Mutations in a minibinder against the nickel metallochaperone HypA

A valine, exposed on a helix with glutamates and an arginine close by, marked the middle of the site. The target was the hydrogenase maturation nickel metallochaperone HypA from a Euryarchaeota archaeon, and the binder was a 68-residue helical miniprotein. Every structure and binding effect described here was predicted rather than measured, and is at best an informed guess.

Target sequence: MYKIATEEMAVVAIRNVFAKHRTIASQRLLKSLVDKEMEEGGEPYKIAEKRLRFLTLDNGIATVLIEYRESETKRAISMCPVCGARLKRARNMTVFGGTVTLGYNCPSCGYNTGARRRVPVKYTFIRRK

Starting binder sequence: SEEMAANKILLKIFMGKRKRSIKSVLKDVVKKYRDELKDKEIREIIKERLGKYSLKDMKEFEEAIKNL

Co-folded model of the target and the binder:
């Protein structure tokens, strides 16, 4: 039987993992290590991968290198799929005097939609100094 | 390292307070980790990270360690 980790517990477990590992090459591996860290505390706590990523990035514990694939769909998004922060519109002036939207970027984690909506497919986490 | 020691202690605190009062948990933690808690850097890390989530817990920690 598994219990849902509290934020404070999860953040400490994430810090313990990055005390032991400078680089973690996947979100799945990070989750495995963090869940194990909490289990060693005496109770079988778990954390969902998305919440884990958000807590890791939002608390400044690690930075992320994002690998992408191109999306077939050009749908507008307002929230960063990597860290949950609000995206900012990237604009430029046209030769005709107006503006054009080049894409959206996340000022917090560095996600960028590109010209088409790019989809994150792999996260590599690197411990912040 | 001091951060590793602080995080080990913090995990025990956060796990323990799920079942027991903060005062009871801290009493046991101070007894078990007395030597580590004499290190000022370890104490400051624990205080900072407790205070992020609970000013009350941070103040209880300060009280529990004041005579170390």
């Amino acid at each position: 039987m598994y219990k849902i980790a509290t934020e404070e517990m999860a953040v400490v477990a994430i810090r313990n993992v990055f005390a032991k590992h400078r680089t973690i090459a996947s979100q799945r591996l990070l989750k495995s290590l963090v869940d194990k860290e909490m289990e060693e505390g005496g109770e079988p706590y778990k954390i969902a991968e998305k919440r884990l990523r958000f807590l890791t990035l939002d608390n400044g514990i690690a930075t992320v290198l994002i690998e992408y694939r191109e999306s077939e769909t050009k749908r507008a998004i307002s929230m960063c799929p990597v860290c949950g922060a609000r995206l900012k519109r990237a604009r430029n002036m046209t030769v005709f005097g107006g503006t054009v939207t080049l894409g959206y970027n996340c000022p917090s984690c560095g996600y960028n939609t590109g010209a088409r909506r790019r989809v994150p497919v792999k996260y590599t986490f690197i411990r912040r100094k | 390292s001091e951060e590793m020691a602080a995080n080990k202690i913090l995990l025990k605190i956060f796990m323990g307070k799920r079942k027991r009062s903060i005062k009871s948990v801290l009493k046991d933690v101070v007894k078990k980790y007395r030597d580590e808690l004499k290190d000022k850097e370890i104490r400051e890390i624990i205080k900072e990270r407790l205070g992020k989530y609970s000013l009350k817990d941070m103040k209880e920690f300060e009280e529990a360690i004041k005579n170390l």

In the starting model, binder helix 1 laid Leu10, Leu11 and Phe14 against that valine, target Val12, and reached target Met9 and Tyr45 with Met15. Binder helix 3 met target Glu7, Glu8, Arg15 and Asn59. Each candidate was made from the best design so far and compared with it, and all mutations were in the binder.

Candidate 1. L10Y put an aromatic ring in place of a helix 1 leucine that rested on target Val12. Predicted binding was weaker. The binder could not be placed with confidence, so no new contacts could be read, though tyrosine may have been too bulky or too polar for this spot.

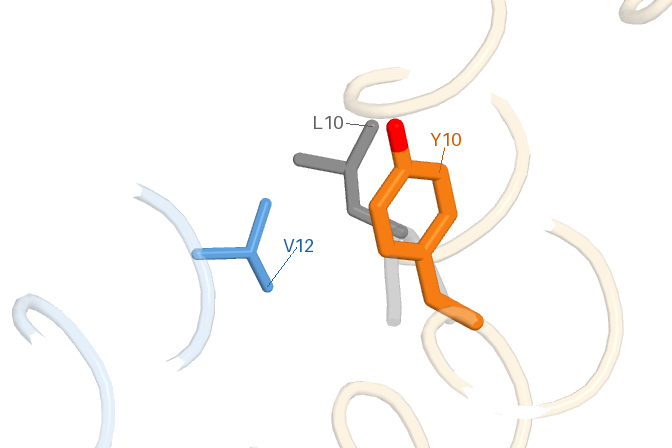
L10Y beside target Val12, with the old side chain in gray, the new one in orange and the target residue in blue. Here and below, any dashes link polar atoms that lie close in one sampled model; only those that persist from model to model count as bonds in the text.

Candidate 2. K52M replaced a helix 3 lysine that hydrogen-bonded to target Asn59. The calculation disfavored it and gave no reliable pose. Methionine keeps much of lysine's length but has no amino group to donate that bond, which was a plausible cost.

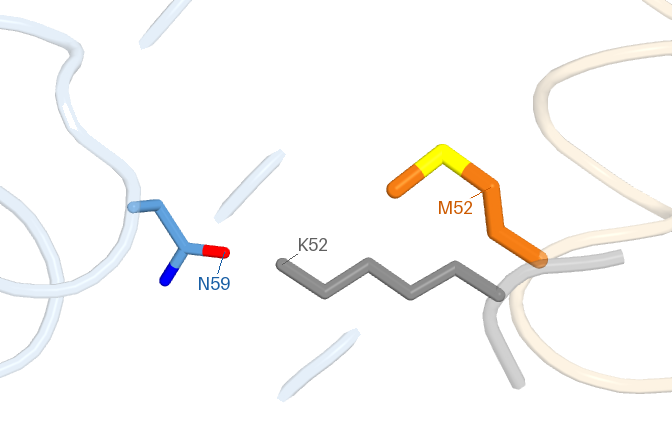
K52M with target Asn59.

Candidate 3. L11I and F14L were made together on helix 1, where Leu11 touched target Val12 and Phe14 lay across target Glu8 and Val12. The pair came out behind in the prediction, with an uncertain binding mode. Branching nearer the backbone or losing the ring could each have loosened the fit around the valine.

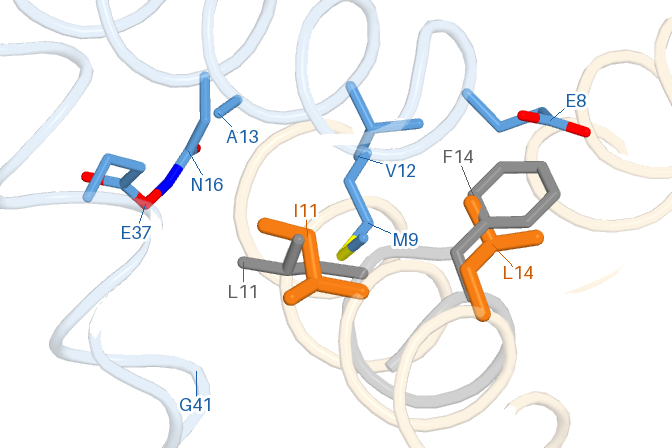
L11I and F14L among target residues including Glu8, Met9, Val12 and Ala13.

Candidate 4. K17Q altered a helix 1 lysine that only grazed target Glu8, and Y53L altered a helix 3 tyrosine lying against target Glu7 and Glu8. Together they were expected to hurt. No dependable complex emerged. The tyrosine had more contact to lose, but its share of the result could not be separated.

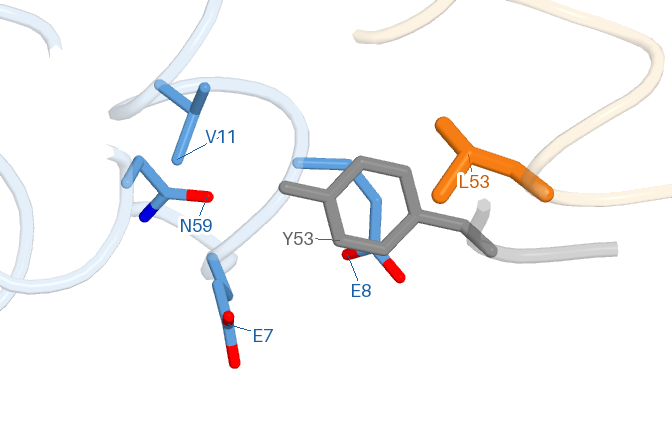
Y53L with target Glu7, Glu8, Val11 and Asn59.

Candidate 5. E3D shortened an acidic side chain early in helix 1 that brushed target Arg15. Predicted binding was essentially unchanged, and the starting design was kept. Asp3 found no lasting partner, while binder Asn7 came to lie against Arg15. Position 3 seemed peripheral enough to accept either acid.

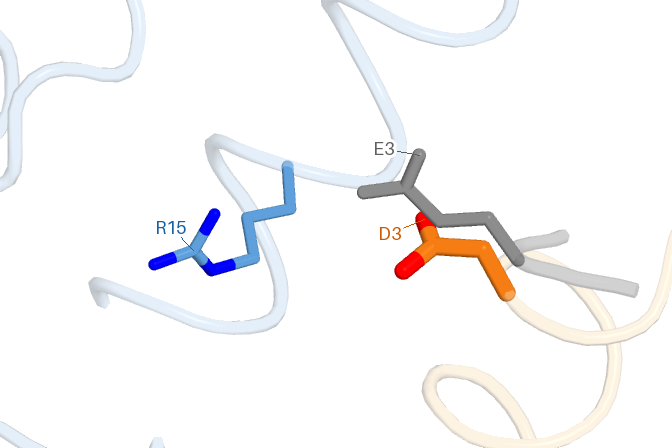
E3D with target Arg15.

Candidate 6. R18E reversed the charge of a helix 1 residue that leaned on target Thr6 and Met9. It came out far ahead in the prediction and became the best design so far. Glu18 gave up that packing and sat near the like-charged target Glu8, while binder Asn7 gained contact with target Val12. These contacts did not readily explain so large a gain. Removing the long arginine may have let the helix seat itself better.

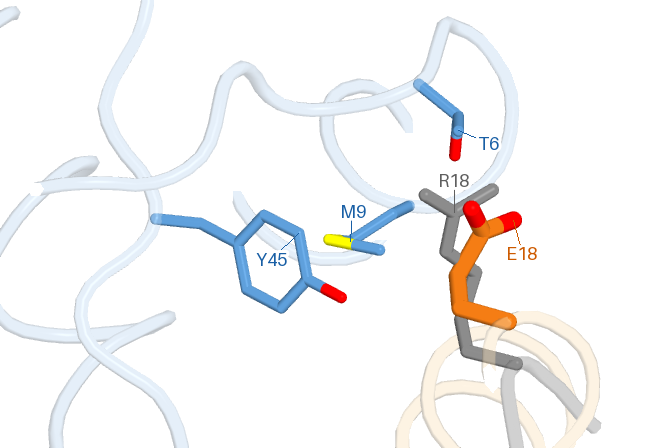
R18E with target Thr6, Met9 and Tyr45.

Candidate 7. M15K, made on the R18E design, put a charge on helix 1 where methionine nestled among target Met9, Met38, Gly41 and Tyr45. The calculation strongly disfavored it. Lys15 still touched Met9 and Tyr45 and hydrogen-bonded to the backbone of target Met38 and Glu40, but binder Leu11 came off target Val12. The new bonds probably did not repay the cost of bringing a charge into a largely nonpolar pocket.

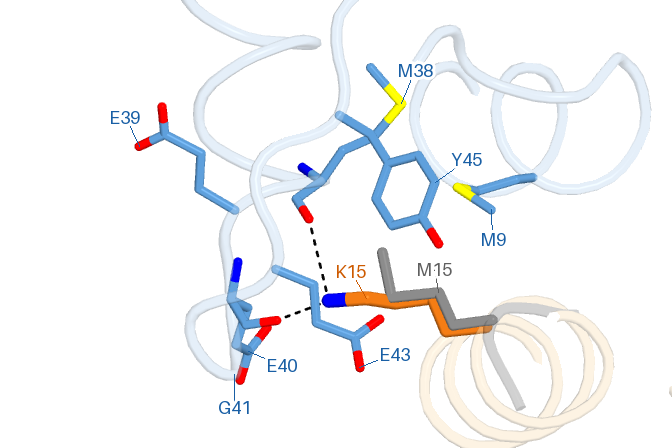
M15K among target residues including Met9, Met38, Glu40 and Tyr45.

Candidate 8. F14N exchanged the ring covering target Glu8, Met9 and Val12 for a small amide. Predicted binding was much weaker. Asn14 reached Glu8 and Met9 but not Val12, and binder Asn7 lost the valine too. A salt bridge formed between binder Lys17 and target Glu8, yet it apparently could not replace a broad nonpolar surface at the center of the site.

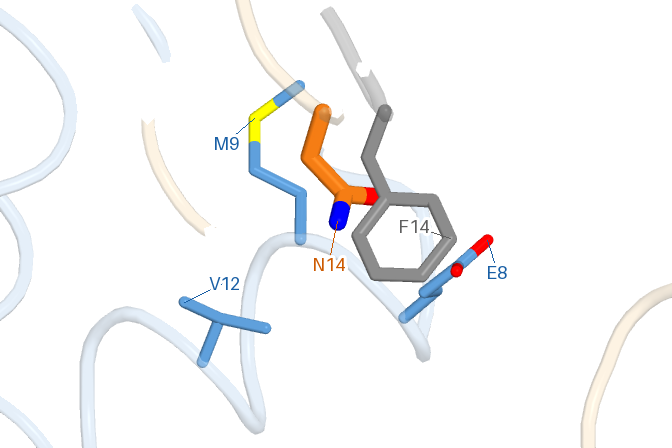
F14N with target Glu8, Met9 and Val12.

Candidate 9. R49H replaced a helix 3 arginine that lay against target Arg15, positive charge beside positive charge. This candidate fell far behind in the prediction. His49 hydrogen-bonded to Arg15, binder Lys12 formed a salt bridge with target Glu40, and binder Met15 traded target Gly41 for Glu40. Easing a repulsion and adding polar bonds looked useful, so the contacts left the loss unexplained.

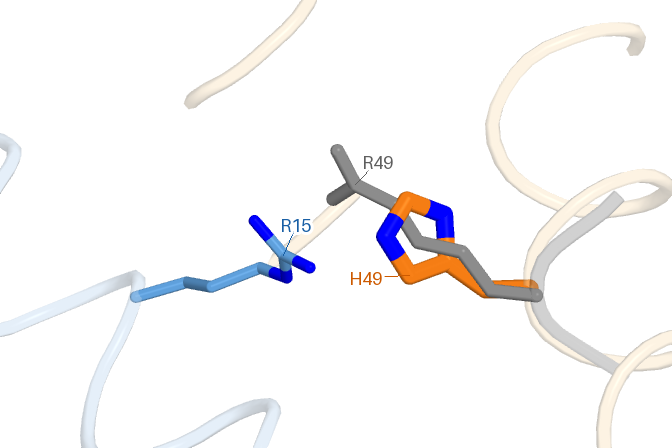
R49H with target Arg15.

Candidate 10. F14Y added a hydroxyl to the ring over target Glu8, Met9 and Val12, and R49H again replaced the arginine beside target Arg15. The calculation favored the pair, and both joined R18E in the best design so far. Tyr14 kept the ring's partners, while His49 now lay on target Val11 and Val12 and hydrogen-bonded to the Glu8 backbone. Binder Asn7 also gained target Asn16, and binder Met15 gained target Gly42 and Glu43. Since R49H alone had fared badly, the tyrosine seemed to let the histidine settle differently. F14Y was never tried alone.

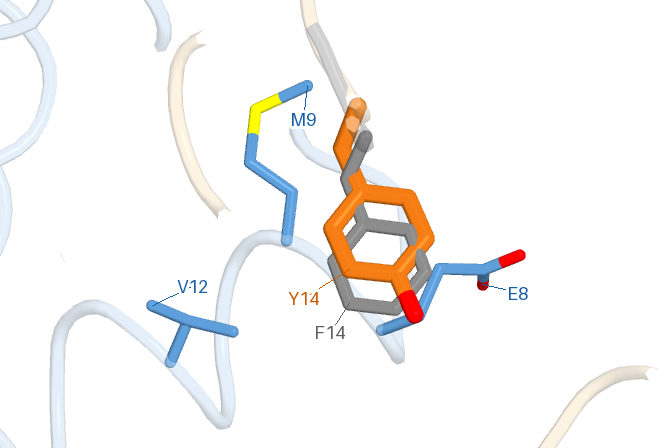
F14Y with target Glu8, Met9 and Val12.

Candidate 11. N7Q lengthened a helix 1 amide that touched target Val12 and hydrogen-bonded to target Asn16. It was expected to hurt badly, and the binder's placement became uncertain. Because the functional group was the same, the likely problem was reach, with the extra methylene carrying the amide past its partner.

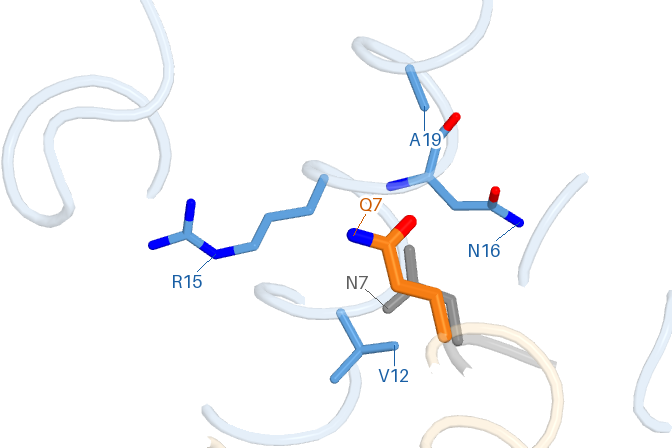
N7Q with target Val12, Arg15, Asn16 and Ala19.

Candidate 12. Y53Q swapped the helix 3 ring resting on target Glu7 and Glu8 for a flexible polar side chain. Predicted binding was far weaker, with no trustworthy pose to inspect. A flat ring can cover the methylene groups of glutamates, which glutamine presumably did less well. The same reading fitted the leucine in candidate 4.

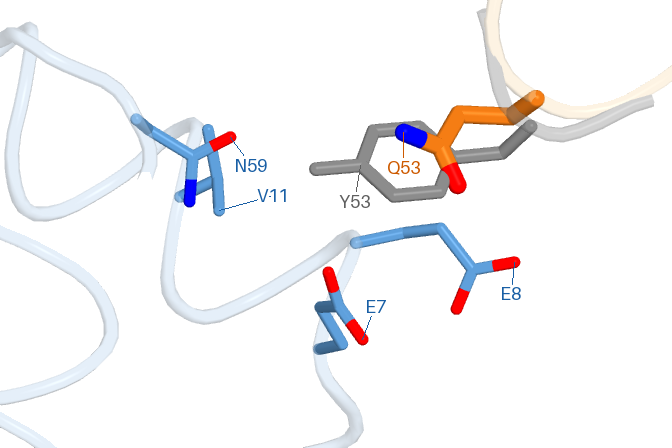
Y53Q with target Glu7, Glu8, Val11 and Asn59.

Candidate 13. K19A trimmed a helix 1 lysine that formed a salt bridge with target Glu43 and also sat near target Lys3. It was heavily disfavored by the calculation, which did not settle on a clear complex. Alanine removed both the charge and most of the side chain, so the result could not be pinned on the salt bridge alone.

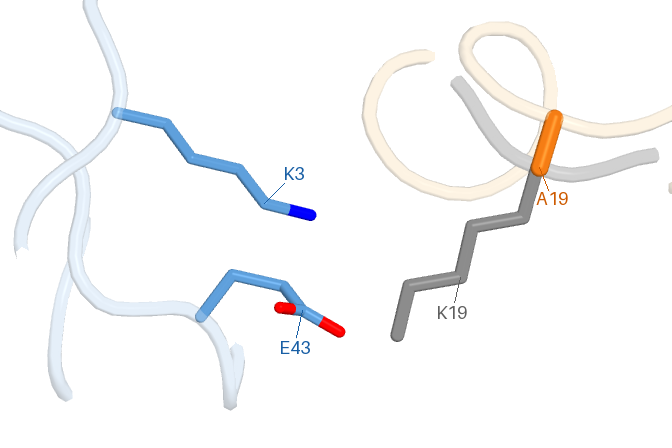
K19A with target Lys3 and Glu43.

Candidate 14. L10K introduced a charged side chain where leucine met target Val12. It came out far behind in the prediction, and its contacts could not be assigned reliably. Lysine's charge would find little compensation against a valine. Together with L10Y, this suggested that the position suited a nonpolar side chain of moderate size.

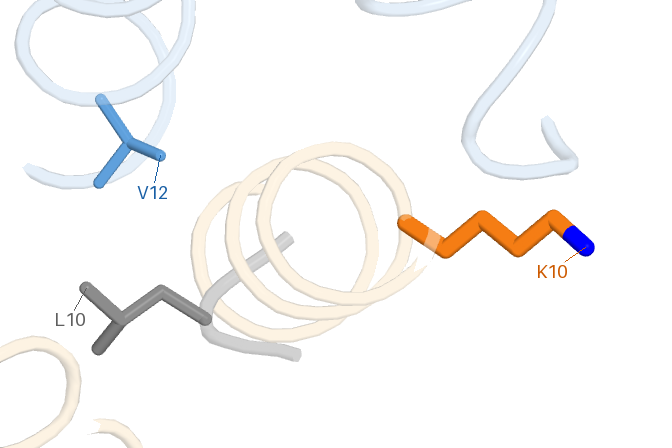
L10K laid onto the earlier design's pose, beside target Val12.

Candidate 15. L11M changed another leucine on target Val12, and E18F changed a glutamate that only skimmed target Thr6, Met9 and Tyr45. Predicted binding was weaker for the pair. Met11 spread over target Met9, Val12 and Ala13, and Phe18 met Tyr45. However, binder Asn7 lost its packing against target Asn16, and binder Lys12 and Met15 lost contacts with the target loop at Gly41 and Gly42. The larger nonpolar surface may have come at the expense of the fit elsewhere.

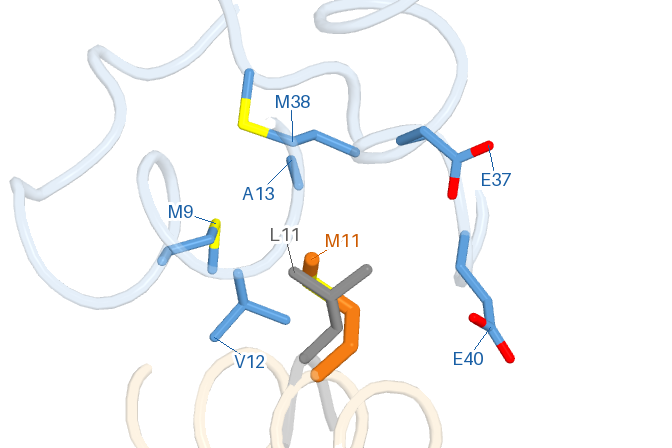
L11M among target residues including Met9, Val12, Ala13 and Met38.

Candidate 16. M4N replaced a helix 1 methionine lying along target Lys20, and Y14H put a smaller, more polar ring over target Glu8, Met9 and Val12. The combination was expected to hurt greatly. No convincing pose was found. Both mutations reduced nonpolar surface, and although F14N had pointed to the sensitivity of position 14, either could have been responsible.

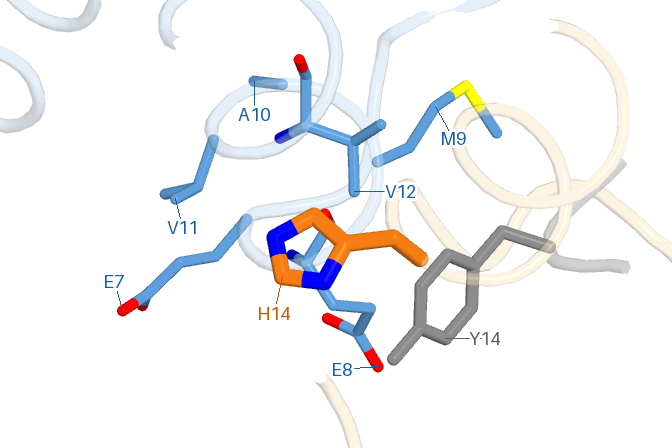
Y14H laid onto the earlier design's pose, with target residues including Glu8, Met9 and Val12.

Candidate 17. D39S changed an aspartate in a binder loop that had no regular contact with the target. Predicted binding was stronger, and the mutation was carried forward. Ser39 also stayed clear of the target. Binder Glu18 gained packing against target Tyr45, while binder Lys12 lost its bond to target Gly41 and binder Met15 left Gly41 and Gly42. The contacts offered no clear explanation, though an indirect effect of loop shape or overall charge was possible.

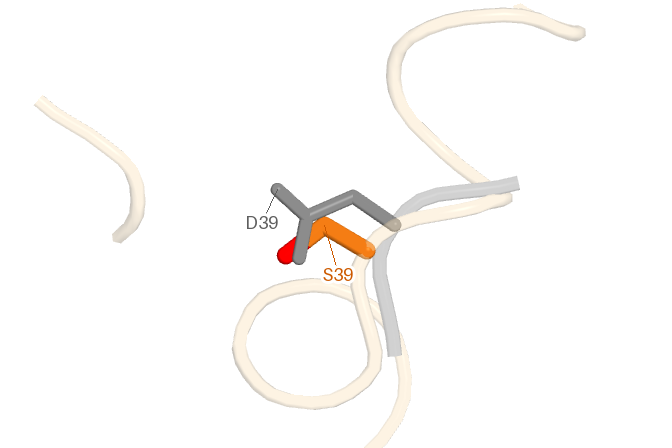
D39S, with no target residue near enough to be drawn.

Candidate 18. N7S shortened the residue that touched target Val12 and bonded to target Asn16, while H49Y enlarged the ring on target Val11, Val12 and the Glu8 backbone. The calculation put the pair far behind. Tyr49 kept the histidine's contacts and added a hydrogen bond to the Val12 backbone, whereas Ser7 scarcely reached the target. Loss of the asparagine was the likelier cause, given N7Q, but neither mutation was tested alone.

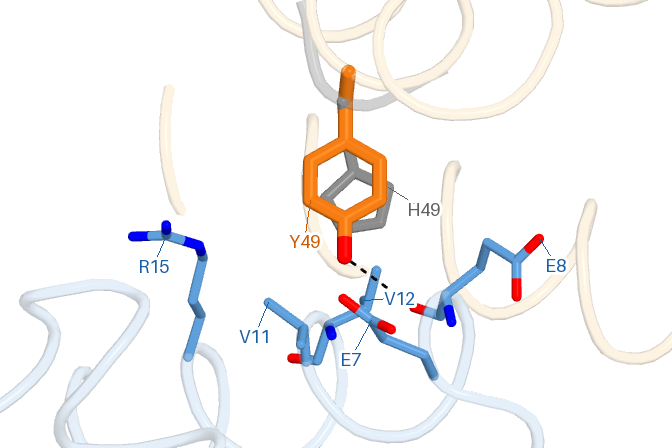
H49Y with target Glu7, Glu8, Val11, Val12 and Arg15.

Candidate 19. K19V put a branched nonpolar residue in place of the lysine paired with target Glu43. It came out about level in the prediction and was not adopted. Val19 had no persistent target contact, binder Met15 regained target Gly41, and binder Glu18 left target Tyr45. The salt bridge thus appeared dispensable here. Why alanine had done so much worse was unclear, since both the side chain and the presence of D39S differed.

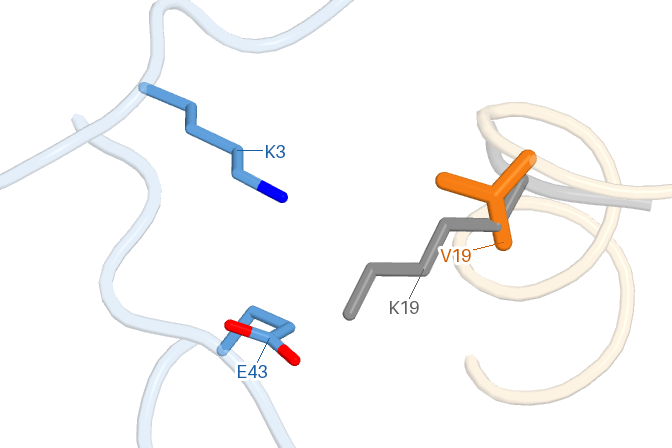
K19V with target Lys3 and Glu43.

The best design overall was candidate 17, carrying F14Y, R18E, D39S and R49H. Its predicted binding was far stronger than that of the starting design, and its interface was modelled with confidence.

Final binder sequence: SEEMAANKILLKIYMGKEKRSIKSVLKDVVKKYRDELKSKEIREIIKEHLGKYSLKDMKEFEEAIKNL

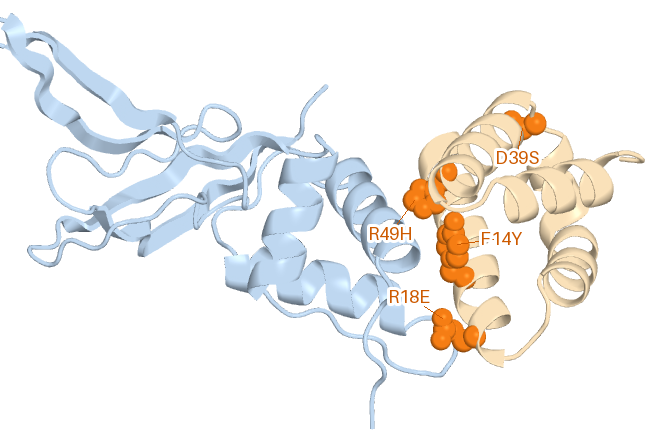
The final complex, with the target in pale blue, the binder in pale orange and the side chains that differ from the start as orange spheres.

Taken together, the predictions favored a binder that enclosed target Val12 and covered the neighboring Met9. On binder helix 1, that meant leucines at positions 10 and 11, a large aromatic ring at 14, and methionine at 15 in the pocket of target Met9, Met38 and Tyr45. Asparagine at 7 seemed to have the length needed to touch Val12 while bonding to target Asn16. On helix 3, the predictions favored tyrosine at 53 over target Glu7 and Glu8, lysine at 52 toward target Asn59, and histidine at 49, though only alongside binder Tyr14.

Away from the center, the calculation preferred glutamate to arginine at binder position 18 and serine to aspartate at 39, for reasons the contacts did not reveal. Position 19 accepted lysine or valine, while alanine fared poorly in an earlier background. The changes to avoid, as predicted, were a positive charge at 10 or 15, tyrosine at 10, an amide in place of the ring at 14 or 53, and a longer amide at 7. New hydrogen bonds and salt bridges did not rescue the candidates that lost packing around target Val12.